Researcher: The target is the Asp23/Gls24 family envelope stress response protein from Bacillota, possibly just one domain of it. The starting binder is an antibody Fv, with heavy chain HC and light chain LC, each numbered sequentially.
Target sequence: MKEFVGGSCYVANEVIDTVIAQAAAKVEGVSQVRGYDAKNGRLKSHYDKLIQTESQDGHLITALTLSVSRDAVIKDVVYQAQVAIKEEVESMFGLVCDRVDVVVI
Starting binder sequence: VH: EVQLVESGGGLVQPGGSLRLSCAASGFSINDYRIHWVRKAPGKGLEWVARINAALGVTRYADSVKGRFTISADTSKNTAYLQMNSLRAEDTAVYYCSRSYHSDGSGFAYWGQGTLVTVSS VL: DIQMTQSPSSLSASVGDRVTITCRASQDIYNHLAWYQEKPGKAPKLLIYSADSLESGVPSRFSGSRSGTDFTLTISSLQPEDFATYYCQQDLGDIATFGQGTKVEIK

Predicted complex (target, then binder):
Amino acid sequence: MKEFVGGSCYVANEVIDTVIAQAAAKVEGVSQVRGYDAKNGRLKSHYDKLIQTESQDGHLITALTLSVSRDAVIKDVVYQAQVAIKEEVESMFGLVCDRVDVVVI
Amino acid sequence: EVQLVESGGGLVQPGGSLRLSCAASGFSINDYRIHWVRKAPGKGLEWVARINAALGVTRYADSVKGRFTISADTSKNTAYLQMNSLRAEDTAVYYCSRSYHSDGSGFAYWGQGTLVTVSS
Amino acid sequence: DIQMTQSPSSLSASVGDRVTITCRASQDIYNHLAWYQEKPGKAPKLLIYSADSLESGVPSRFSGSRSGTDFTLTISSLQPEDFATYYCQQDLGDIATFGQGTKVEIK
Repeated sequence: MKEFVGGSCYVANEVIDTVIAQAAAKVEGVSQVRGYDAKNGRLKSHYDKLIQTESQDGHLITALTLSVSRDAVIKDVVYQAQVAIKEEVESMFGLVCDRVDVVVI
Repeated sequence: EVQLVESGGGLVQPGGSLRLSCAASGFSINDYRIHWVRKAPGKGLEWVARINAALGVTRYADSVKGRFTISADTSKNTAYLQMNSLRAEDTAVYYCSRSYHSDGSGFAYWGQGTLVTVSS
Repeated sequence: DIQMTQSPSSLSASVGDRVTITCRASQDIYNHLAWYQEKPGKAPKLLIYSADSLESGVPSRFSGSRSGTDFTLTISSLQPEDFATYYCQQDLGDIATFGQGTKVEIK
């Protein structure tokens, strides 16, 4: 299962997805993370199809949908969101983030 | 209305192959995980495989790994289970079901199942 | 992998009895536990999700509870239609895992 801790640890996807949404929402130029209630700092009840995460053996991939501020350069905002998500997930959970797919609306 | 309809079951000889279909309606298979679960005669429920079509991620039970392949065709809103190198112990009713990926909601929707019989 | 140990494997009971079935996870799975009813010739039916939430359309005599890694399905007053096989299932790990099943038979 896991080779570096001497045991296994599973984290529920809703916990990981909350961290992902929060990391993306803090990026300059992101106006909304779909499925995330930024006002209250929590996932919406129907977020599951808007933020999807799969993890196995210490590796993770995720997909999310965001909107970008009117004046922002979409490519730059998406890149910064991908970096922010990767850094936070790796830092908080000790996972290797292999892929962050972003749909912009 | 959410529906899952399995098809493609039948009688097949050991070593043979069979492809099952799970046609979904009332939802997009990109929005959920799709699972195959089987019930062999005299045995309990056994989870077989799952797919997250949106991310292209598949998982398999050890008992079928290397012999079975789960896939999806989003244009037909259908998942498939390709079963190769079939054995007598693969004889079962095969169900497809769906789940969320994140919240522990269980498998609320199931098809009616399709029977696979592996016999000489 | 997460192991699910379900007990008992079978039990005999009468209509009106209180029935308790248990399931133990080999590690913490939080509330990621579901209970199913299976009858011959029919697809499994979800009864309880998230350890203690009653699925829509399921009679209130069914309930689920959790204490640490121990999970319990309770039928408060067994009805004739409740004679069936019951399964717990975890879905937190990399693969889903069902318990071995508990057959509830008429006494």
Where does this binder sit, and what holds it there?

Modeller: Everything here about structure and binding is a computational prediction; none of it is a laboratory measurement. In the model, HC covers a target strand running from Gln52 to Gln56, plus the neighboring Ile61 to Ala63. At the center is target Glu54, which forms salt bridges with HC Arg33 and HC Arg50 and a hydrogen bond with HC Asn52. HC Leu55 packs across the strands beside it. CDR-H3 reaches the target loop at Tyr47 and Asp48, HC Asp31 lies against target Lys49, and LC mostly meets target Tyr10.

Researcher: Start in CDR-H2, with the HC change V57L. How does that variant compare with the parent sequence?

Modeller: It underperforms in silico by a wide margin, so the parent sequence stays as it is. Val57 packs on target Glu54 and Ile61, and Leu57 still does. Some contacts elsewhere disappear, including the hydrogen bond from HC Ser102 to target Tyr47. The listed contacts don't fully explain so large a drop; the extra bulk may simply fit poorly here.

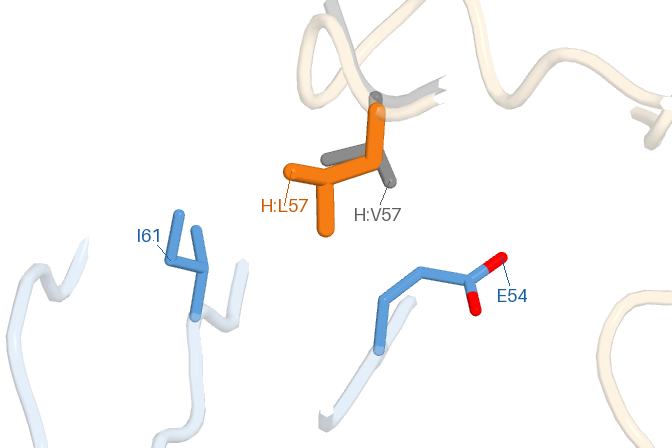
Close-up of HC V57L beside target Glu54 and Ile61, with the old side chain in gray, the new one in orange and the target's residues in blue. Here and below, any dashes link polar atoms that lie close in one sampled model; the text follows the consensus of the predictions, so the two can differ.

Researcher: Next, three LC changes together: Y49T in the framework, and L92F and D94N in CDR-L3. What happens?

Modeller: Computed binding goes up, and all three changes enter the parent sequence. Residue 49 has no steady target contact before or after. Leu92 packs on target Tyr10 and Ala12, while Phe92 keeps only Tyr10. Asp94 packs on target Gln56 but sits near target Asp57, which is also negative. Asn94 keeps the packing and adds a hydrogen bond to the backbone of target Ser55. Relief of that charge repulsion is a plausible reason, but the variant can't separate the three contributions.

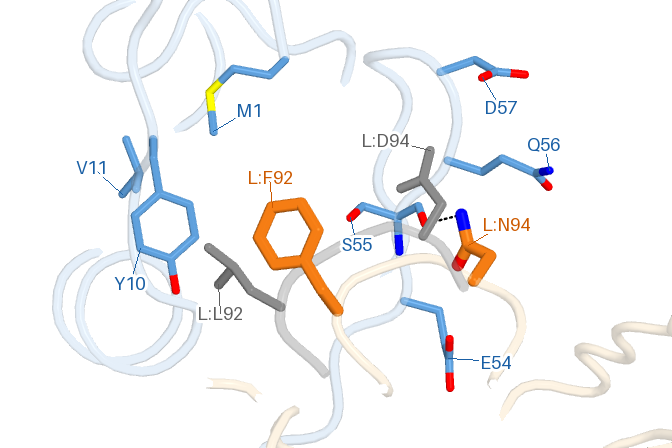
Close-up of LC D94N and L92F, with target Met1, Tyr10, Val11, Glu54, Ser55, Gln56 and Asp57 drawn.

Researcher: In CDR-L1, what does the LC change Y30G do?

Modeller: It is predicted to diminish binding, and the parent sequence is kept. Tyr30 packs on target Tyr10; Gly30, with no side chain, touches nothing steadily. LC Asn94 also loses its hydrogen bond to the Ser55 backbone, although HC Arg59 gains one there. The likeliest reason is the lost aromatic contact with Tyr10.

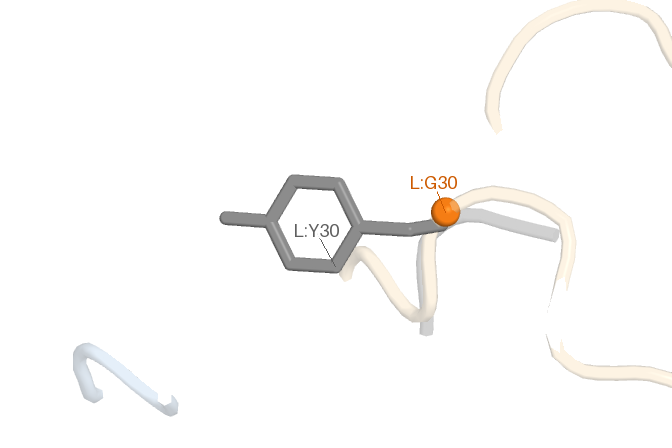
Close-up of LC Y30G, with the old binder laid onto the new pose and no target residue close enough to be drawn.

Researcher: Back to CDR-H2, with the HC change L55M. Does the parent sequence change?

Modeller: No. The change is computed to be strongly unfavorable. Leu55 packs on target Gln52, Thr53, Glu54, Ile61, Thr62 and Ala63, and its backbone hydrogen-bonds to target Arg99. Met55 keeps only the packing on Gln52, Ile61 and Thr62. Methionine is also hydrophobic, so the shape of the side chain, and not just its greasiness, seems to matter here.

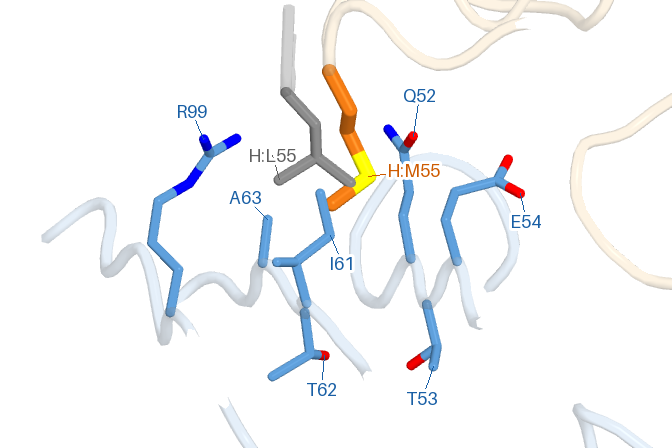
Close-up of HC L55M, with target Gln52, Thr53, Glu54, Ile61, Thr62, Ala63 and Arg99 drawn.

Researcher: Now a triple variant: HC R33G in CDR-H1, HC Y100W in CDR-H3 and LC N94S in CDR-L3. How does it fare?

Modeller: It underperforms in silico, and none of the changes is carried forward. Arg33 has a salt bridge with target Glu54; Gly33 has no steady contact. Trp100 packs on target Asp48 just as Tyr100 does. Ser94 loses both the Gln56 packing and the hydrogen bond to the Ser55 backbone. Giving up a positive charge opposite Glu54 is a reasonable suspect, but the changes aren't tested separately.

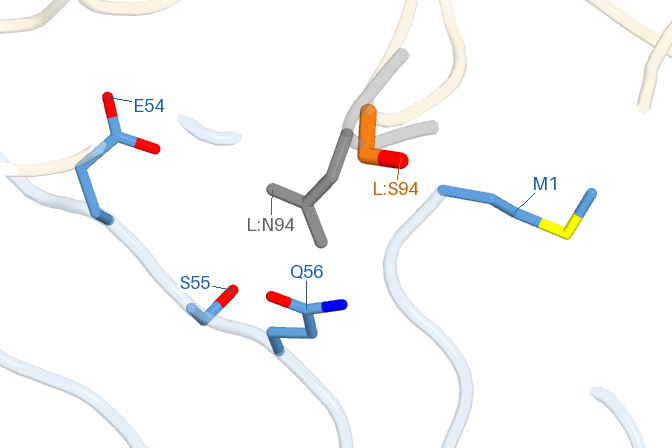
Close-up of LC N94S, with target Met1, Glu54, Ser55 and Gln56 drawn.

Researcher: What if HC Leu55 becomes acidic, with L55E?

Modeller: Computed binding goes down sharply, so Leu55 remains. The model no longer places this variant on the target with confidence, which leaves no new contacts to compare. A negative charge put where Leu55 packs, right beside target Glu54, would be expected to suffer both repulsion and burial of its charge.

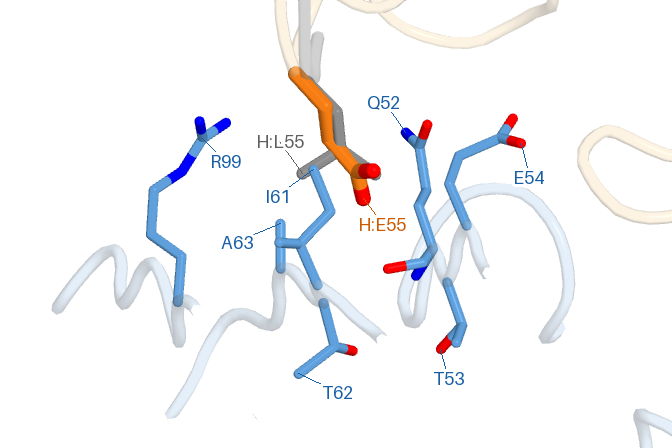
Close-up of HC L55E, with the variant laid onto the earlier design's pose and target Gln52, Thr53, Glu54, Ile61, Thr62, Ala63 and Arg99 drawn.

Researcher: Another triple: HC V57A in CDR-H2, with LC Y30K in CDR-L1 and LC F92N in CDR-L3. Better or worse than the parent sequence?

Modeller: Worse: the combination is predicted to diminish binding, and the parent sequence holds. Ala57 still packs on target Glu54 but no longer on Ile61. Lys30 loses the packing on target Tyr10, while Asn92 keeps it and adds a backbone hydrogen bond. HC Arg59 even gains a salt bridge with Glu54. Those gains evidently don't compensate, perhaps because hydrophobic and aromatic surface is lost, though no single change can be blamed.

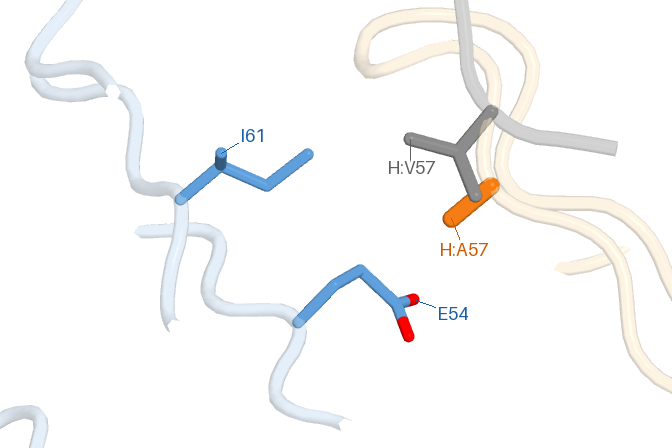
Close-up of HC V57A, with target Glu54 and Ile61 drawn.

Researcher: And proline at the same CDR-H2 leucine, HC L55P?

Modeller: This variant underperforms in silico by a large margin, and Leu55 stays. Again the model gives no trustworthy bound pose, so the new contacts can't be read. Proline has no backbone NH to donate and restricts the loop's shape, either of which could upset a residue that uses both its side chain and its backbone.

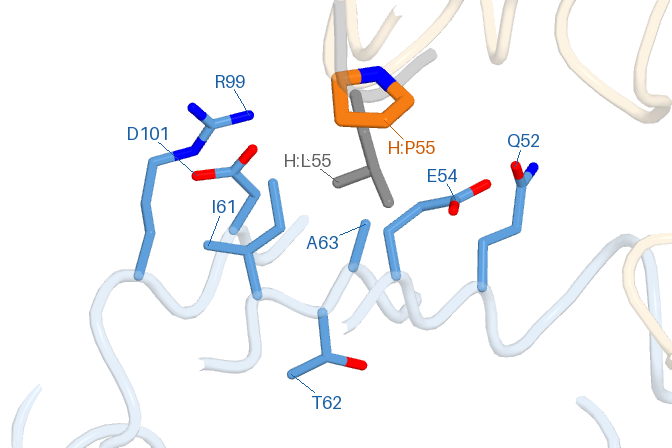
Close-up of HC L55P, with the variant laid onto the earlier design's pose and target Gln52, Glu54, Ile61, Thr62, Ala63, Arg99 and Asp101 drawn.

Researcher: Moving to CDR-H3, what about the HC change S102N?

Modeller: Computed binding stays about level, so the parent sequence keeps Ser102. Serine bonds to target Asp48 through both its backbone and its side chain. Asn102 keeps the backbone hydrogen bond and exchanges the side-chain one for packing on Asp48. One small polar residue seems able to stand in for the other.

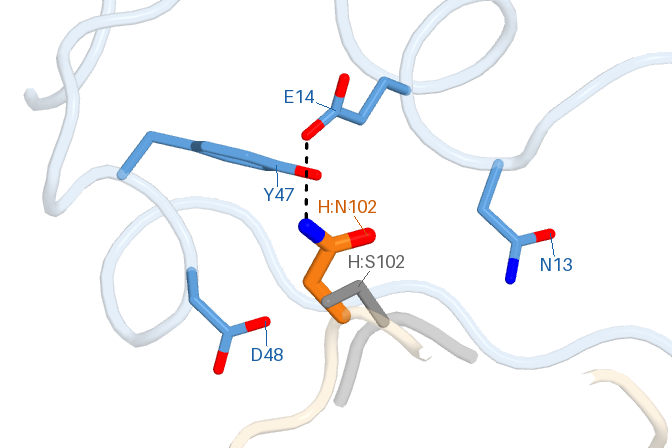
Close-up of HC S102N, with target Asn13, Glu14, Tyr47 and Asp48 drawn.

Researcher: In CDR-L3, what does the LC change F92L do alone?

Modeller: It makes almost no difference to predicted binding, and Phe92 is retained. Both side chains pack on target Tyr10, so either hydrophobic residue appears to serve. This also suggests that L92F may not be what drives the gain of the earlier LC triple.

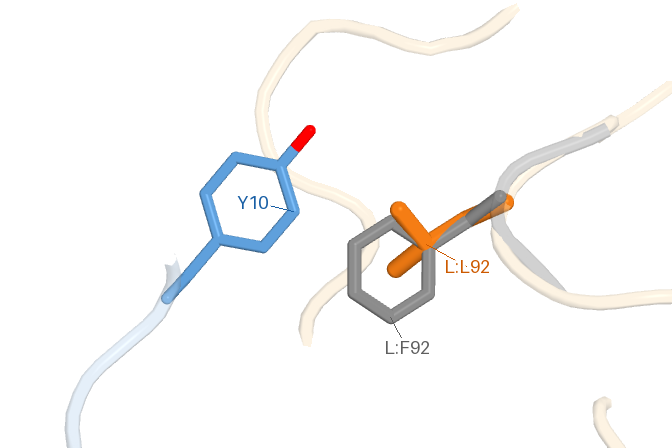
Close-up of LC F92L, with target Tyr10 drawn.

Researcher: Consider the HC change A54L, next to Leu55 in CDR-H2.

Modeller: It is computed to be favorable, and Leu54 joins the parent sequence. Ala54 only grazes target Gln52, whereas Leu54 packs on it properly. The larger hydrophobic side chain probably covers surface that alanine leaves open. As a single change, it earns the credit itself.

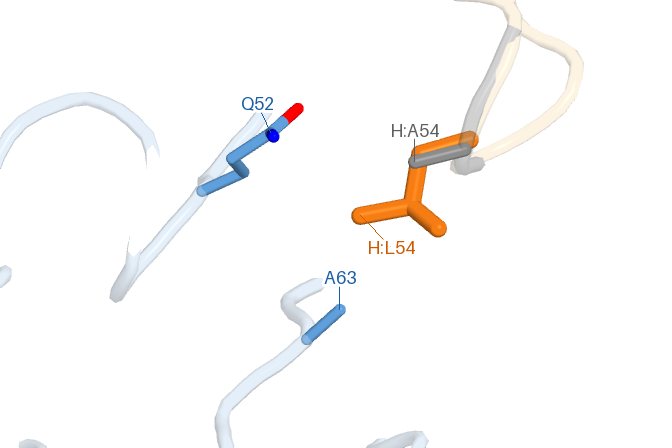
Close-up of HC A54L, with target Gln52 and Ala63 drawn.

Researcher: Return to HC Ser102, this time with S102V. What is the effect?

Modeller: Computed binding goes down, so the serine stays. Val102 makes only slight contact with target Tyr47 and Asp48, and both of serine's hydrogen bonds to Asp48 are gone. The neighboring HC His101 loses its hydrogen bonds to Asp48 too. Valine's side chain can't hydrogen-bond, which likely suits it poorly to a spot facing an acidic residue.

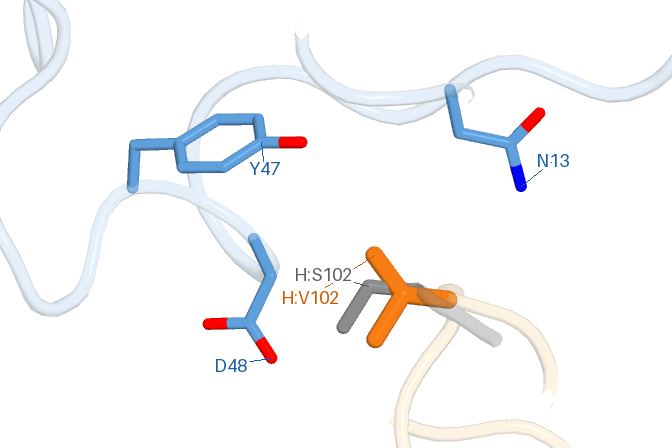
Close-up of HC S102V, with target Asn13, Tyr47 and Asp48 drawn.

Researcher: What about HC N52G in CDR-H2, HC Y100F in CDR-H3 and LC F92Y in CDR-L3, all together?

Modeller: The variant underperforms in silico, and the parent sequence is unchanged. Asn52 hydrogen-bonds to target Gln52 and Glu54 and packs on Glu54; Gly52 does none of this. Phe100 still packs on target Asp48, and Tyr92 on target Tyr10, though without the contact Phe92 has with Met1. Losing Asn52's polar side chain is the clearest deficit, but the result belongs to the whole set.

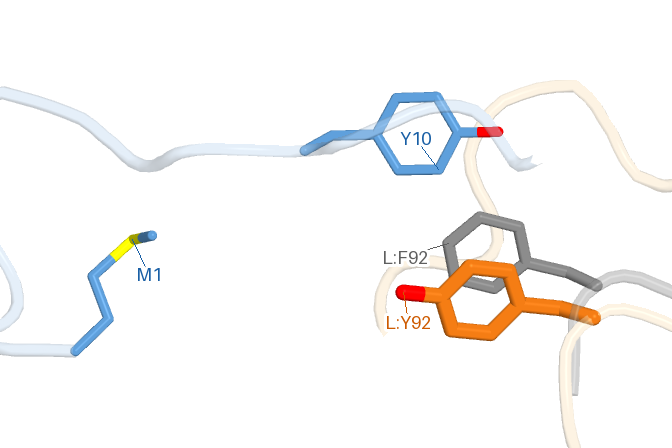
Close-up of LC F92Y, with target Met1 and Tyr10 drawn.

Researcher: In CDR-H3, how does the HC change H101I perform?

Modeller: It outperforms the parent sequence in silico and becomes part of it. His101 has side-chain hydrogen bonds to target Asp48 and Gln52. Ile101 gives those up but keeps the packing on both residues and the backbone hydrogen bond to Asp48. No new contact explains the gain; perhaps a hydrophobic side chain simply suits this packed position better.

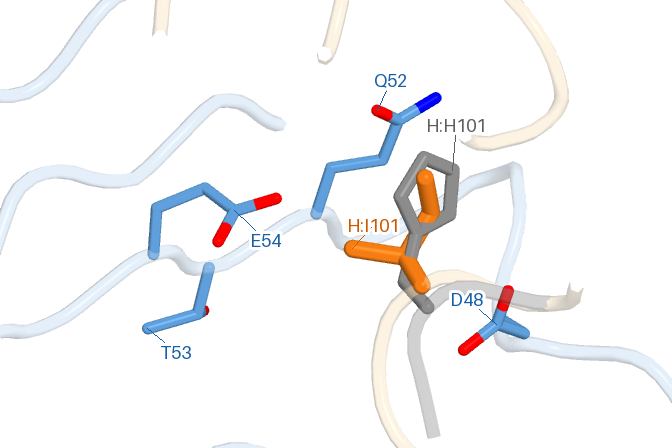
Close-up of HC H101I, with target Asp48, Gln52, Thr53 and Glu54 drawn.

Researcher: And the HC change D31T in CDR-H1?

Modeller: It is predicted to diminish binding, so Asp31 remains. Thr31 still packs on target Lys49, and HC Tyr32 even gains a hydrogen bond to that lysine. What disappears is the negative charge near a positive one, the probable reason for the loss.

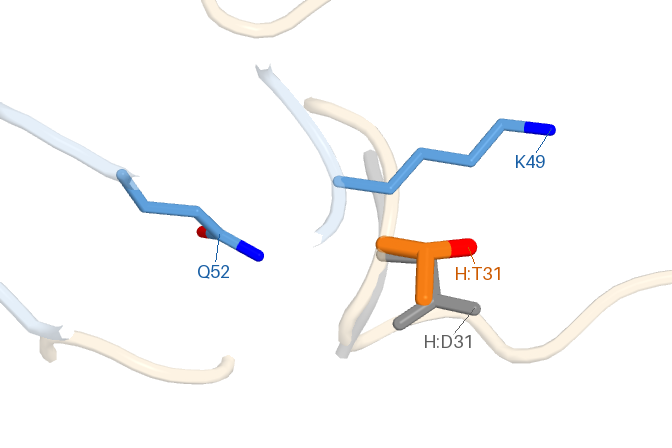
Close-up of HC D31T, with target Lys49 and Gln52 drawn.

Researcher: Take HC N30T in CDR-H1 with LC D52S in CDR-L2 and LC N94G in CDR-L3.

Modeller: Computed binding barely moves, and the parent sequence stays. Residue 30 bonds to target Gln52 through its backbone, which Thr30 preserves. LC residue 52 has no steady target contact either way. Gly94 gives up Asn94's packing on target Gln56, so that contact seems to add little, unless another change offsets its loss.

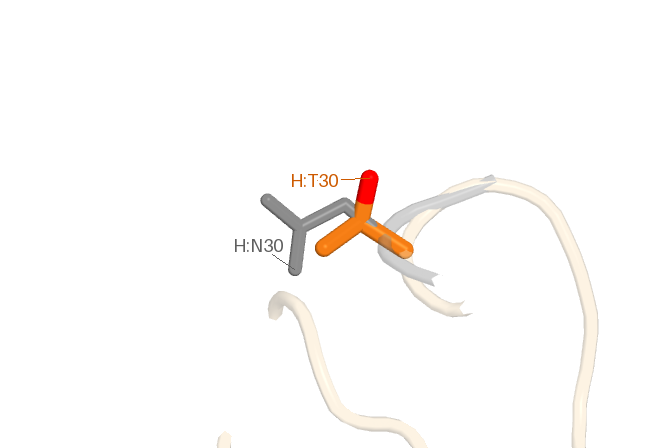
Close-up of HC N30T, with no target residue close enough to be drawn.

Researcher: What follows from HC I101S in CDR-H3, LC S53K in CDR-L2 and LC N94G in CDR-L3?

Modeller: The combination is computed to be strongly unfavorable, and nothing is carried forward. Ser101 packs on target Gln52 but not Asp48, and its side chain hydrogen-bonds to the Asp48 backbone. Lys53 makes no steady contact, and Gly94 again loses Gln56. The smaller, polar residue at 101 is the leading suspect, since N94G also appears in the variant that holds level, but S53K isn't tested alone.

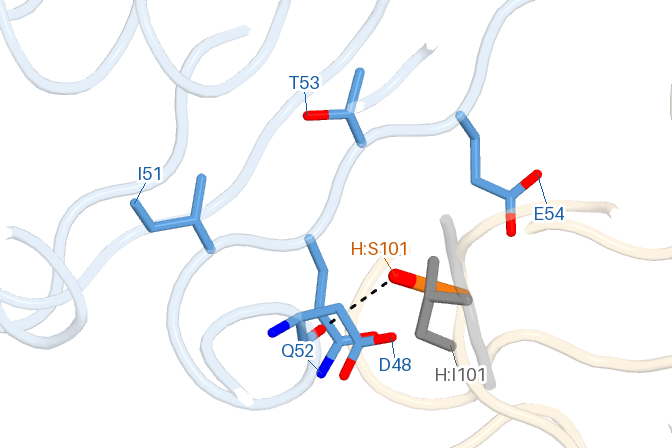
Close-up of HC I101S, with target Asp48, Ile51, Gln52, Thr53 and Glu54 drawn.

Researcher: Which sequence is the overall best, and how does it differ from the start?

Modeller: It is the parent sequence after H101I, carrying HC A54L and H101I with LC Y49T, L92F and D94N. It is predicted to bind far better than the starting design, with a confident modelled interface.
Best sequence: VH: EVQLVESGGGLVQPGGSLRLSCAASGFSINDYRIHWVRKAPGKGLEWVARINALLGVTRYADSVKGRFTISADTSKNTAYLQMNSLRAEDTAVYYCSRSYISDGSGFAYWGQGTLVTVSS VL: DIQMTQSPSSLSASVGDRVTITCRASQDIYNHLAWYQEKPGKAPKLLITSADSLESGVPSRFSGSRSGTDFTLTISSLQPEDFATYYCQQDFGNIATFGQGTKVEIK

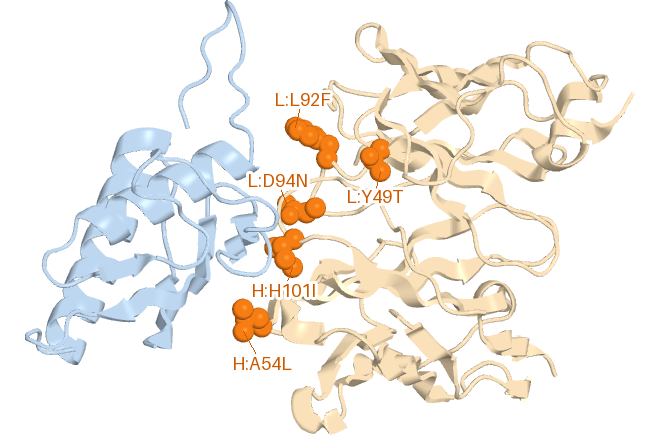
The whole final complex, with the target in pale blue, the binder in pale orange and the side chains that differ from the start as orange spheres.

Researcher: What does this target want from a binder?

Modeller: The predictions favor a hydrophobic core in CDR-H2. HC 55 wants leucine: methionine, glutamate and proline all cost heavily. HC 57 favors valine; leucine is much worse, and alanine appears only in a losing combination. Leucine at HC 54 adds useful cover over target Gln52.

Around that core, polar groups should answer target Glu54. Arg33, Arg50 and Asn52 do so, though 33 and 52 are changed only within combinations and 50 never is. Near target Lys49, the predictions favor keeping the acid at HC 31.

In CDR-H3, isoleucine beats histidine at 101, and serine there looks poor, with the doubt that it comes in company. At 102, facing target Asp48, serine or asparagine works and valine doesn't.

On LC, an aromatic at 30 suits target Tyr10. Position 92 accepts phenylalanine or leucine equally, and 94 looks tolerant, though an acid near target Asp57 is best avoided on charge grounds.

Above all, avoid charge or a rigid proline at HC 55, and don't judge a change by its contact count: H101I loses hydrogen bonds and is still predicted to improve binding.